Editing a nanobody against a bacterial MmcQ/YjbR family protein

A tryptophan on one of the target's helices is the landmark of this site, with hydrophobic side chains and several acidic ones around it. The target is a bacterial MmcQ/YjbR family DNA-binding protein, and the binder is a 126-residue nanobody. Everything said here about structures and binding comes from computational prediction, with nothing measured.

Target sequence: MDGDQVRNWLRGQPGASETTPFGPDALVYKVGGKMFAVTPLDGSTVTLKCDPGWASVLRAQHSQITPGYHTNKRHWNTVRIDAALPSDLVLEMLEHSYTLVVDSLSRPARSRLRSSS

Starting nanobody: QVQLVESGGGLVQAGDSLRLSCAASGRASRNSVTGWFRQALGKEREFVAVITQMRGSTYYTDSVKGRFTISRDNAKNTVYLQMNSLKPEDTAVYYCARSQYYSSDDDDGLIAKYYWGQGTQVTVSS

Predicted starting complex, target first:
């Protein structure tokens, strides 16, 4: 996957919003008011929420995957988007981040996601 | 909440095979990651193999690639480690571990809890 495909995927998620709270150079994606991805405008990386044990394994096995900066490095990875990283892995990391955040929402908030177009 | 029970350990000779099982008392969360870890005497616990619940993606430490296979049976809530071509250096206590997720009101919005089995001894004699 390339950076445009990643951004298109992120924008396409139910209830996803895209903002620039840290200035014009970074896009922040939220669902239900909670962040699930951050990417620079050039699409060179994406920072995603991740299971801490899986995050540790991914970092050990892929040089493109490094600890994410933010409130908890154990739960966030920064993924360098390049042709060498398998697209299926990038997709699974994207889905994992989005669903972790969705599953953290209250049941009323999750229900509102299903009712939005 | 989640109880993990390992089985299948034992004493074997180099070159033999063993199959470890990790039975769980409850269904995995869709974001759960389940894995096998091992601790040899006098060493730190190390990752052996991991499988994701979402897509069934598998990951292995370098020393077991090609010899060990992690798999799952969702109907039985069980994760397996097939260990072929065992070596004396594979001797360790093998632990199963699984992440489970619970809602939280904090900024992260999610609490990950890790559940560990009791461990099962694998001993490989030369």
């Amino acid at each position: 996957m390339d950076g445009d495909q990643v951004r298109n995927w992120l924008r396409g998620q139910p209830g996803a919003s895209e903002t620039t709270p840290f200035g014009p150079d970074a896009l922040v994606y939220k669902v239900g008011g909670k962040m699930f991805a951050v990417t620079p405008l050039d699409g060179s990386t994406v920072t995603l929420k991740c299971d801490p044990g899986w995050a540790s394994v991914l970092r050990a096995q892929h040089s493109q995957i490094t600890p994410g900066y933010h409130t908890n490095k154990r739960h966030w990875n920064t993924v360098r988007i390049d042709a060498a990283l398998p697209s299926d892995l990038v997709l699974e990391m994207l889905e994992h981040s989005y669903t972790l955040v969705v599953d953290s929402l209250s049941r009323p908030a999750r229900s509102r996601l299903r009712s939005s177009s | 909440q989640v109880q993990l029970v390992e089985s299948g350990g034992g004493l074997v000779q180099a070159g033999d095979s063993l199959r470890l099982s990790c039975a769980a008392s409850g269904r995995a969360s869709r974001n759960s990651v389940t894995g096998w870890f091992r601790q040899a005497l006098g060493k730190e616990r190390e990752f052996v193999a991991v499988i994701t619940q979402m897509r069934g993606s598998t990951y292995y430490t370098d020393s077991v690639k090609g010899r060990f296979t992690i798999s799952r049976d969702n109907a039985k809530n069980t994760v397996y480690l097939q260990m072929n071509s065992l070596k004396p250096e594979d001797t360790a206590v093998y632990y199963c571990a699984r992440s489970q997720y619970y809602s939280s009101d904090d900024d992260d919005g999610l609490i990950a809890k890790y559940y560990w089995g009791q461990g099962t001894q694998v001993t490989v004699s030369s």

Residues are numbered sequentially along each chain, without an antibody numbering scheme. In the starting model, the nanobody's V33, T52 and Y59 lay against that tryptophan, target W54. CDR1 reached the target helix bearing H96, T99 and D103, CDR2 met its E92 and E95, and CDR3 gathered around target D51. Every edit was made in the nanobody, and each mutant was built on and compared with the best design so far, called the baseline.

Mutant 1. With N31P and R55H, association was predicted to be strongly disfavored relative to the baseline. In CDR1, N31 had hydrogen-bonded to target H96, T99 and D103, while R55 in CDR2 had formed a salt bridge with target E95. Proline cannot donate hydrogen bonds and restricts the backbone, and histidine is shorter than arginine and mostly uncharged. Either could have hurt, but the mutant had no reliable docked structure to inspect.

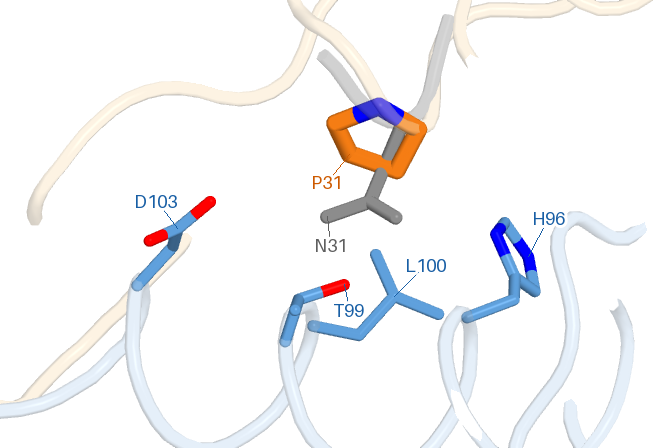
N31P laid onto the earlier pose near target H96, T99, L100 and D103, with the old side chain gray, the new one orange and target residues blue. These views use one predicted model apiece and draw its polar contacts as dashes; a bond that most other predictions lack is treated as absent in the text.

Mutant 2. After Y59H, predicted binding was on par with the baseline. This CDR2 tyrosine had rested against target W54, V57, L58 and Q61. Histidine kept the packing on W54 and V57, gave up L58, and hydrogen-bonded to W54 and Q61. The new polar contacts may have made up for the smaller ring. The edit was not kept.

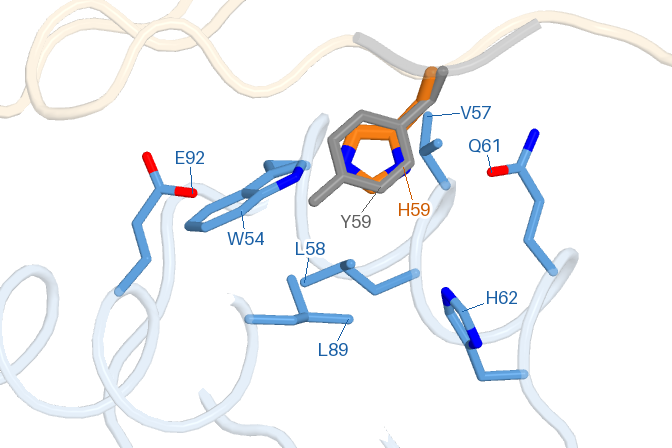
Y59H beside target W54, V57, L58 and Q61.

Mutant 3. The S57F variant was expected to bind less tightly than the baseline. The CDR2 serine had hydrogen-bonded to target E92, whereas phenylalanine lay against target D88 and L89 instead. The nanobody's N31 also lost its hydrogen bonds to target H96 and T99. I infer that the added packing did not repay the lost polar contacts.

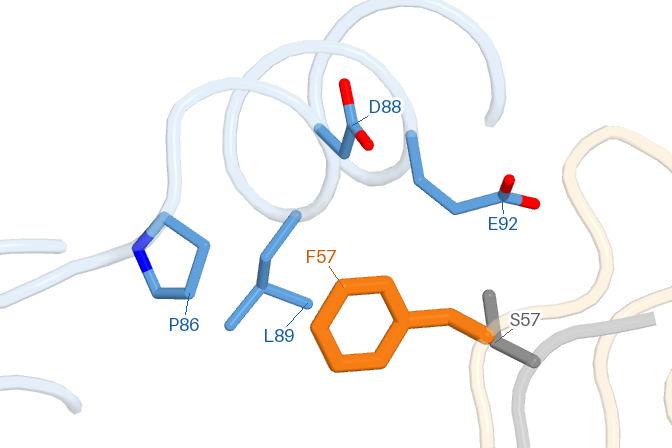
S57F with target D88, L89 and E92.

Mutant 4. N31F led to a large loss of predicted affinity. Asparagine had fitted against target H96, T99 and L100 while making several hydrogen bonds. No dependable binding arrangement emerged for phenylalanine, so the cause is uncertain, but a large, rigid ring may simply be too much for that spot on the helix.

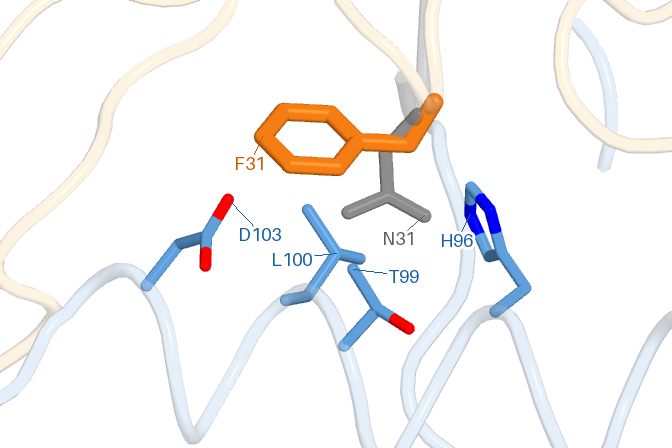
N31F near target H96, T99, L100 and D103.

Mutant 5. The pair R30A and S99Y was predicted to reduce affinity sharply. R30 in CDR1 had touched target T99 and paired with target D103, and S99 in CDR3 had hydrogen-bonded to target D51. Alanine removes the charge, and tyrosine needs far more room than serine. The complex could not be modelled with confidence, and the blame cannot be divided between the edits.

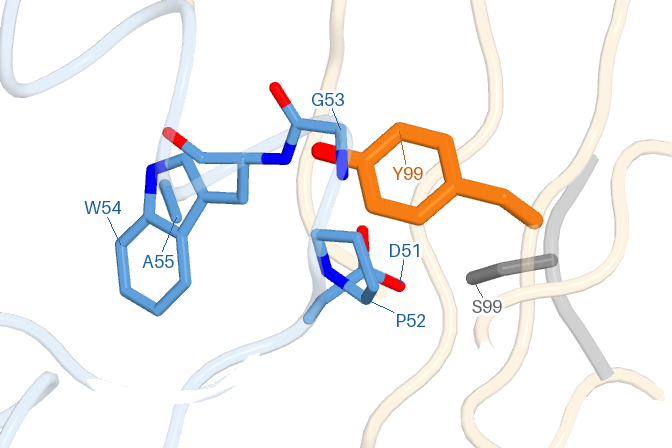
S99Y superimposed on the earlier pose near target D51, P52, G53 and W54.

Mutant 6. For R55E with Y59L, the computed verdict was a heavy loss. Glutamate put a negative charge where arginine had faced target E92 and E95, and leucine removed the flat ring that had covered target W54, V57 and L58. Charge repulsion is a plausible cause, though the placement was unreliable and the second edit may have contributed.

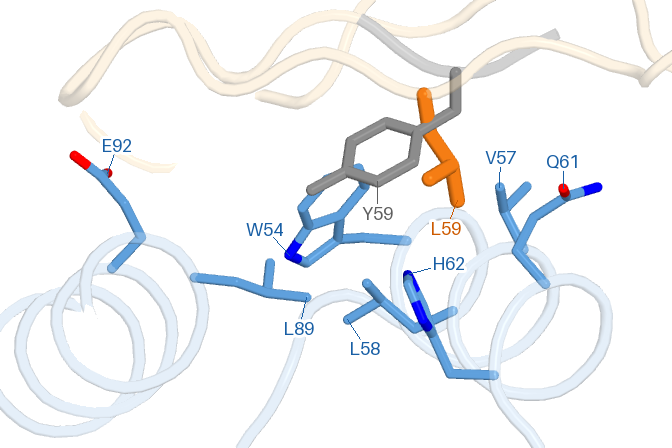
Y59L near target W54, V57, L58 and Q61.

Mutant 7. With V33I, association was predicted to be favored over the baseline. This CDR1 position sat against target D51 and W54 both before and after, so the extra carbon probably just filled the space better. In CDR3, S103 also gained a hydrogen bond to the backbone of target S104, and D108 gained one to target H75. V33I was carried forward as the new baseline.

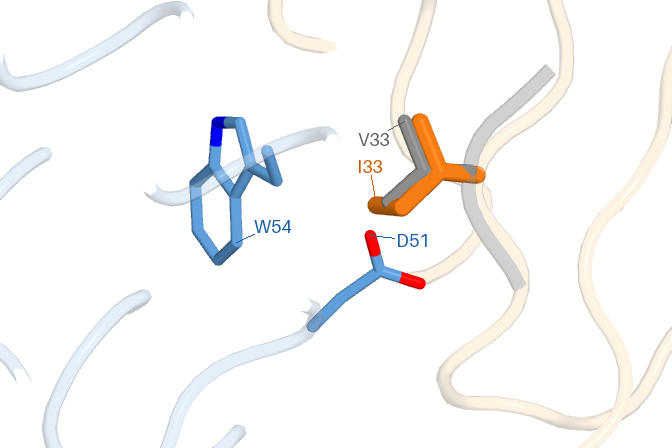
V33I against target D51 and W54.

Mutant 8. After R55S and Y101V, modelled binding was much worse than the baseline's. Arginine had lain along target L91 and E92 and reached E95, a span serine cannot cover. Y101 in CDR3 had hydrogen-bonded to target D51 and leaned on target L100, and valine has neither its hydroxyl nor its length. Both edits plausibly removed useful contacts, but no trustworthy structure was available to confirm it.

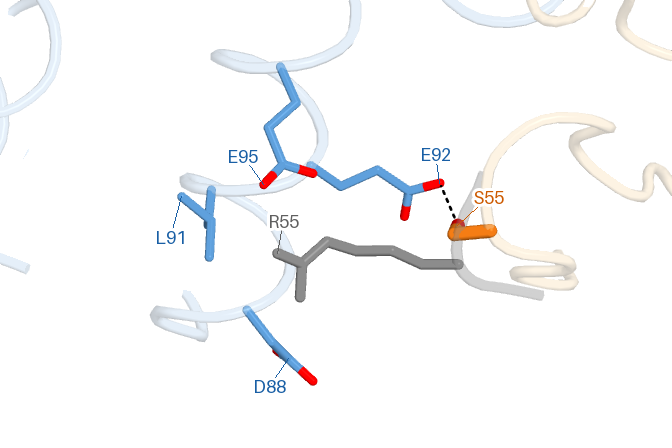
R55S near target L91, E92 and E95.

Mutant 9. The variant with M54E and Y59L was expected to bind far less tightly than the baseline. The CDR2 methionine had nestled against target E95, H96 and T99, so glutamate would bring like charges together. Y59L again removed the ring beside target W54. The docking was too uncertain to interpret, and because both Y59L mutants also added an acid, leucine's own effect remained unknown.

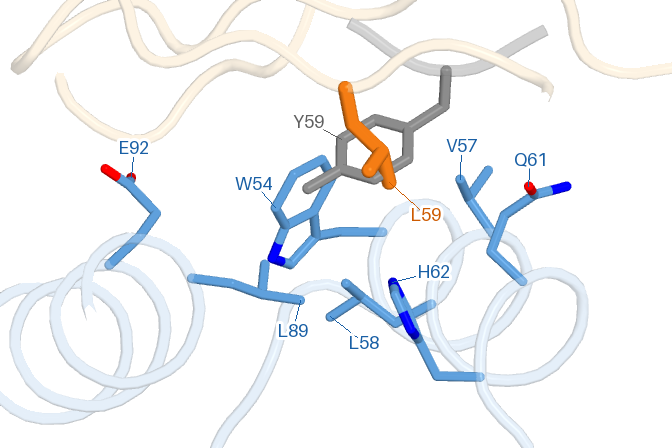
Y59L with target W54, V57, L58 and Q61 around it.

Mutant 10. R55D on its own gave a steep drop in predicted affinity, with no convincing bound arrangement. Aspartate is too short to match arginine's packing on target L91, and it would set a negative charge beside target E92 and E95. This single edit supports the idea that the acid at position 55 was part of the problem in mutant 6.

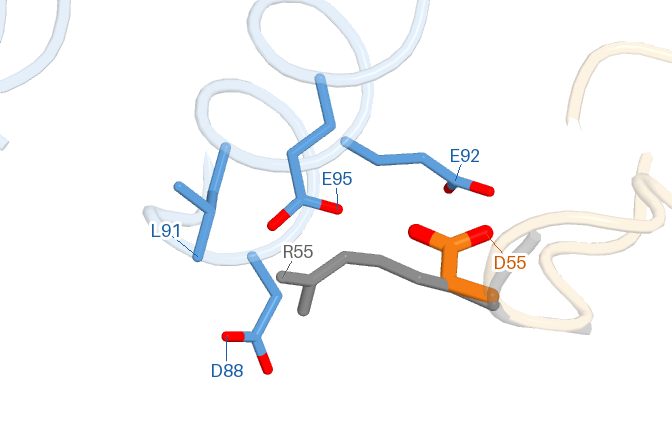
R55D overlaid on the earlier pose near target L91, E92 and E95.

Mutant 11. R30F came out as affinity-reducing in the prediction. Phenylalanine kept the contact with target T99 but could not form arginine's salt bridge to target D103. The two CDR3 hydrogen bonds that had appeared with V33I vanished too. The positive charge at position 30 therefore seemed useful beside this acidic helix.

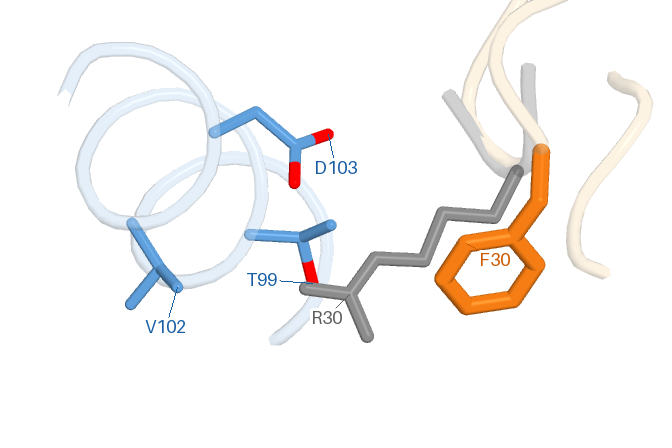
R30F near target T99, V102 and D103.

Mutant 12. For R55Y with G109E, the computed verdict was a gain. Tyrosine kept the packing on target L91 and E92 and the backbone hydrogen bond to E92, and it exchanged the E95 salt bridge for a hydrogen bond and packing. Meanwhile, the nanobody's R30 left target T99 and D103 to pair with E95. In CDR3, G109 had only grazed target S104, and E109 only grazed target K49 and H75. The contacts suggest that position 55 can do without a charge if it has reach and a hydrogen-bond donor, although neither edit was tested alone. Both went into the baseline.

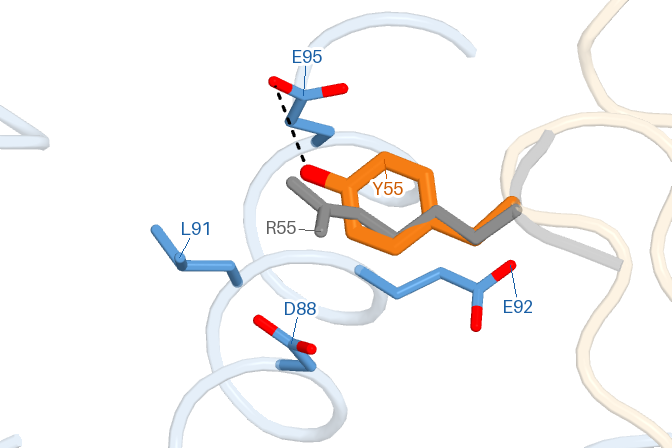
R55Y against target L91, E92 and E95.

Mutant 13. With S57T and Y59F, predicted association was level with the baseline. Threonine preserved serine's hydrogen bond to target E92, and phenylalanine covered target W54, V57 and L58 as tyrosine had. That suggests the hydroxyl at position 57 mattered more than the one at 59. Neither edit was adopted.

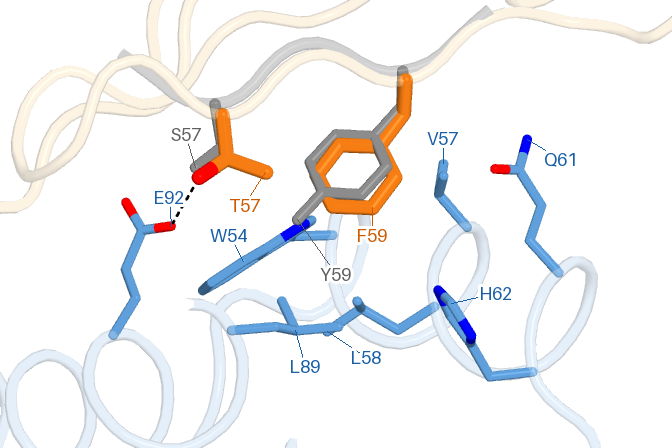
S57T and Y59F with target W54, V57, L58 and E92.

Mutant 14. After N31L and S103K, modelled binding was better than the baseline's. Leucine gave up asparagine's hydrogen bond to target D103 but still packed against target H96, T99 and L100. Being smaller and more flexible than phenylalanine, it may fit where the ring did not. In CDR3, lysine kept serine's contact with target S104 and added a hydrogen bond to the backbone of target L105, despite approaching the positively charged target R110. The nanobody's L110 also gained packing on target D103 and S104. The credit could belong to either edit, and both were carried forward.

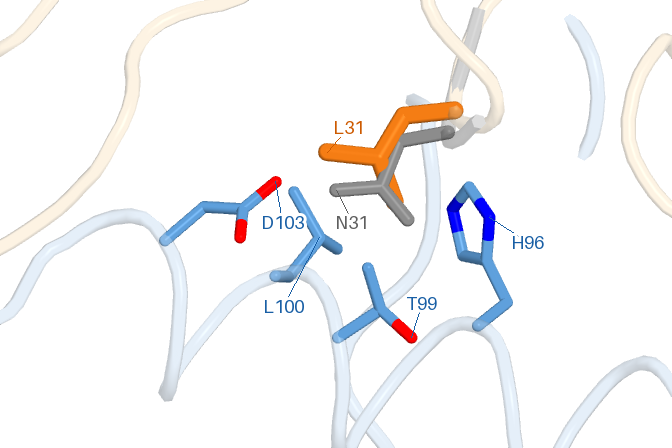
N31L against target H96, T99, L100 and D103.

Mutant 15. The T52K variant was expected to bind much less tightly than the baseline. The CDR2 threonine had sat against target W54 and E92, hydrogen-bonding to the latter. Lysine touched both and formed a salt bridge with E92, which sounds attractive. However, the nanobody's L31 and M54 both lost contact with target H96, and its R30 moved from target E95 back to D103. The longer side chain probably crowded a tight spot and shifted its neighbors.

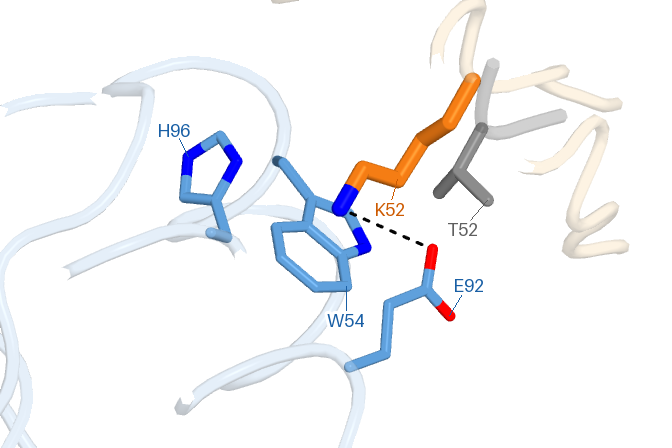
T52K among target W54, E92 and H96.

Mutant 16. Q100N left predicted affinity about where it was. Neither glutamine nor asparagine at this CDR3 position made a lasting contact with the target, so shortening the side chain had little to disturb. The baseline stayed as it was.

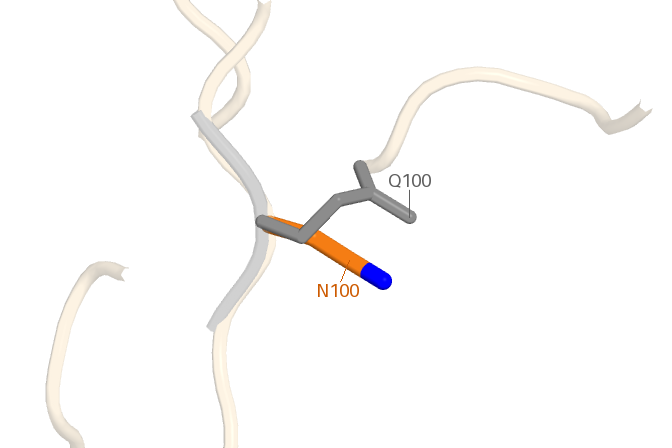
Q100N, with no target residue close enough to be drawn.

Mutant 17. Together, the reversions L31N and Y55R were predicted to reduce affinity. Asparagine recovered its hydrogen bonds to target H96, T99 and D103, and arginine its salt bridge to target E95. The nanobody's R30 returned to target D103, while its Y59 and K103 lost hydrogen bonds to target W54 and the L105 backbone. With E109 and K103 held constant, the L31 and Y55 pair was thus preferred, perhaps for its packing, though the two were not separated.

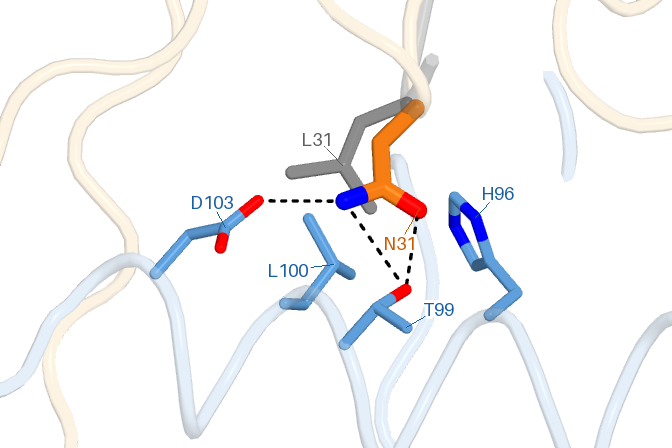
L31N near target H96, T99, L100 and D103.

The best design overall was mutant 14, carrying N31L, V33I, R55Y, S103K and G109E. It was predicted to bind far better than the starting nanobody, and its interface was modelled with confidence.

Final nanobody: QVQLVESGGGLVQAGDSLRLSCAASGRASRLSITGWFRQALGKEREFVAVITQMYGSTYYTDSVKGRFTISRDNAKNTVYLQMNSLKPEDTAVYYCARSQYYKSDDDDELIAKYYWGQGTQVTVSS

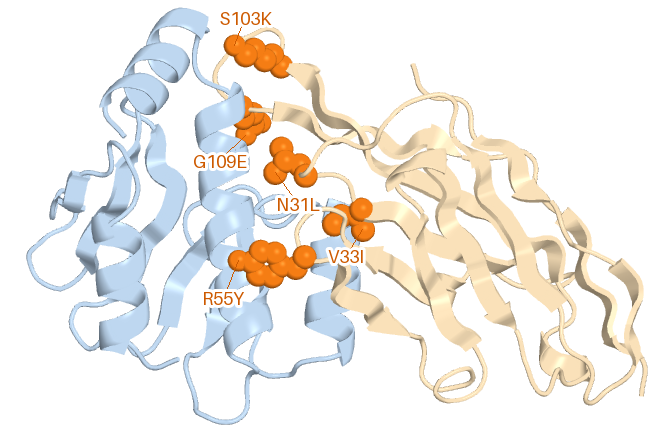
The whole final complex, with the target pale blue, the nanobody pale orange and the side chains that differ from the start as orange spheres.

Around target W54, the predictions favor close packing, with isoleucine at binder position 33, a small threonine at 52 and a ring at 59, where tyrosine, phenylalanine and histidine looked comparable. Along the target helix from L91 to D103, they favor arginine at binder position 30, a small hydroxyl at 57 for target E92, and leucine at 31 combined with tyrosine at 55. The binder's M54 packed on the same helix, and its S99, Y101 and Y114 hydrogen-bonded to target D51. These are sensible to keep, although none was changed alone. Binder K103 and E109 came in with predicted gains, but their own contributions are unknown.

The predictions argue against acidic side chains facing target E92 and E95, most clearly at binder position 55. They also disfavor phenylalanine at binder positions 30, 31 and 57, and lysine at 52, even though it offers a salt bridge.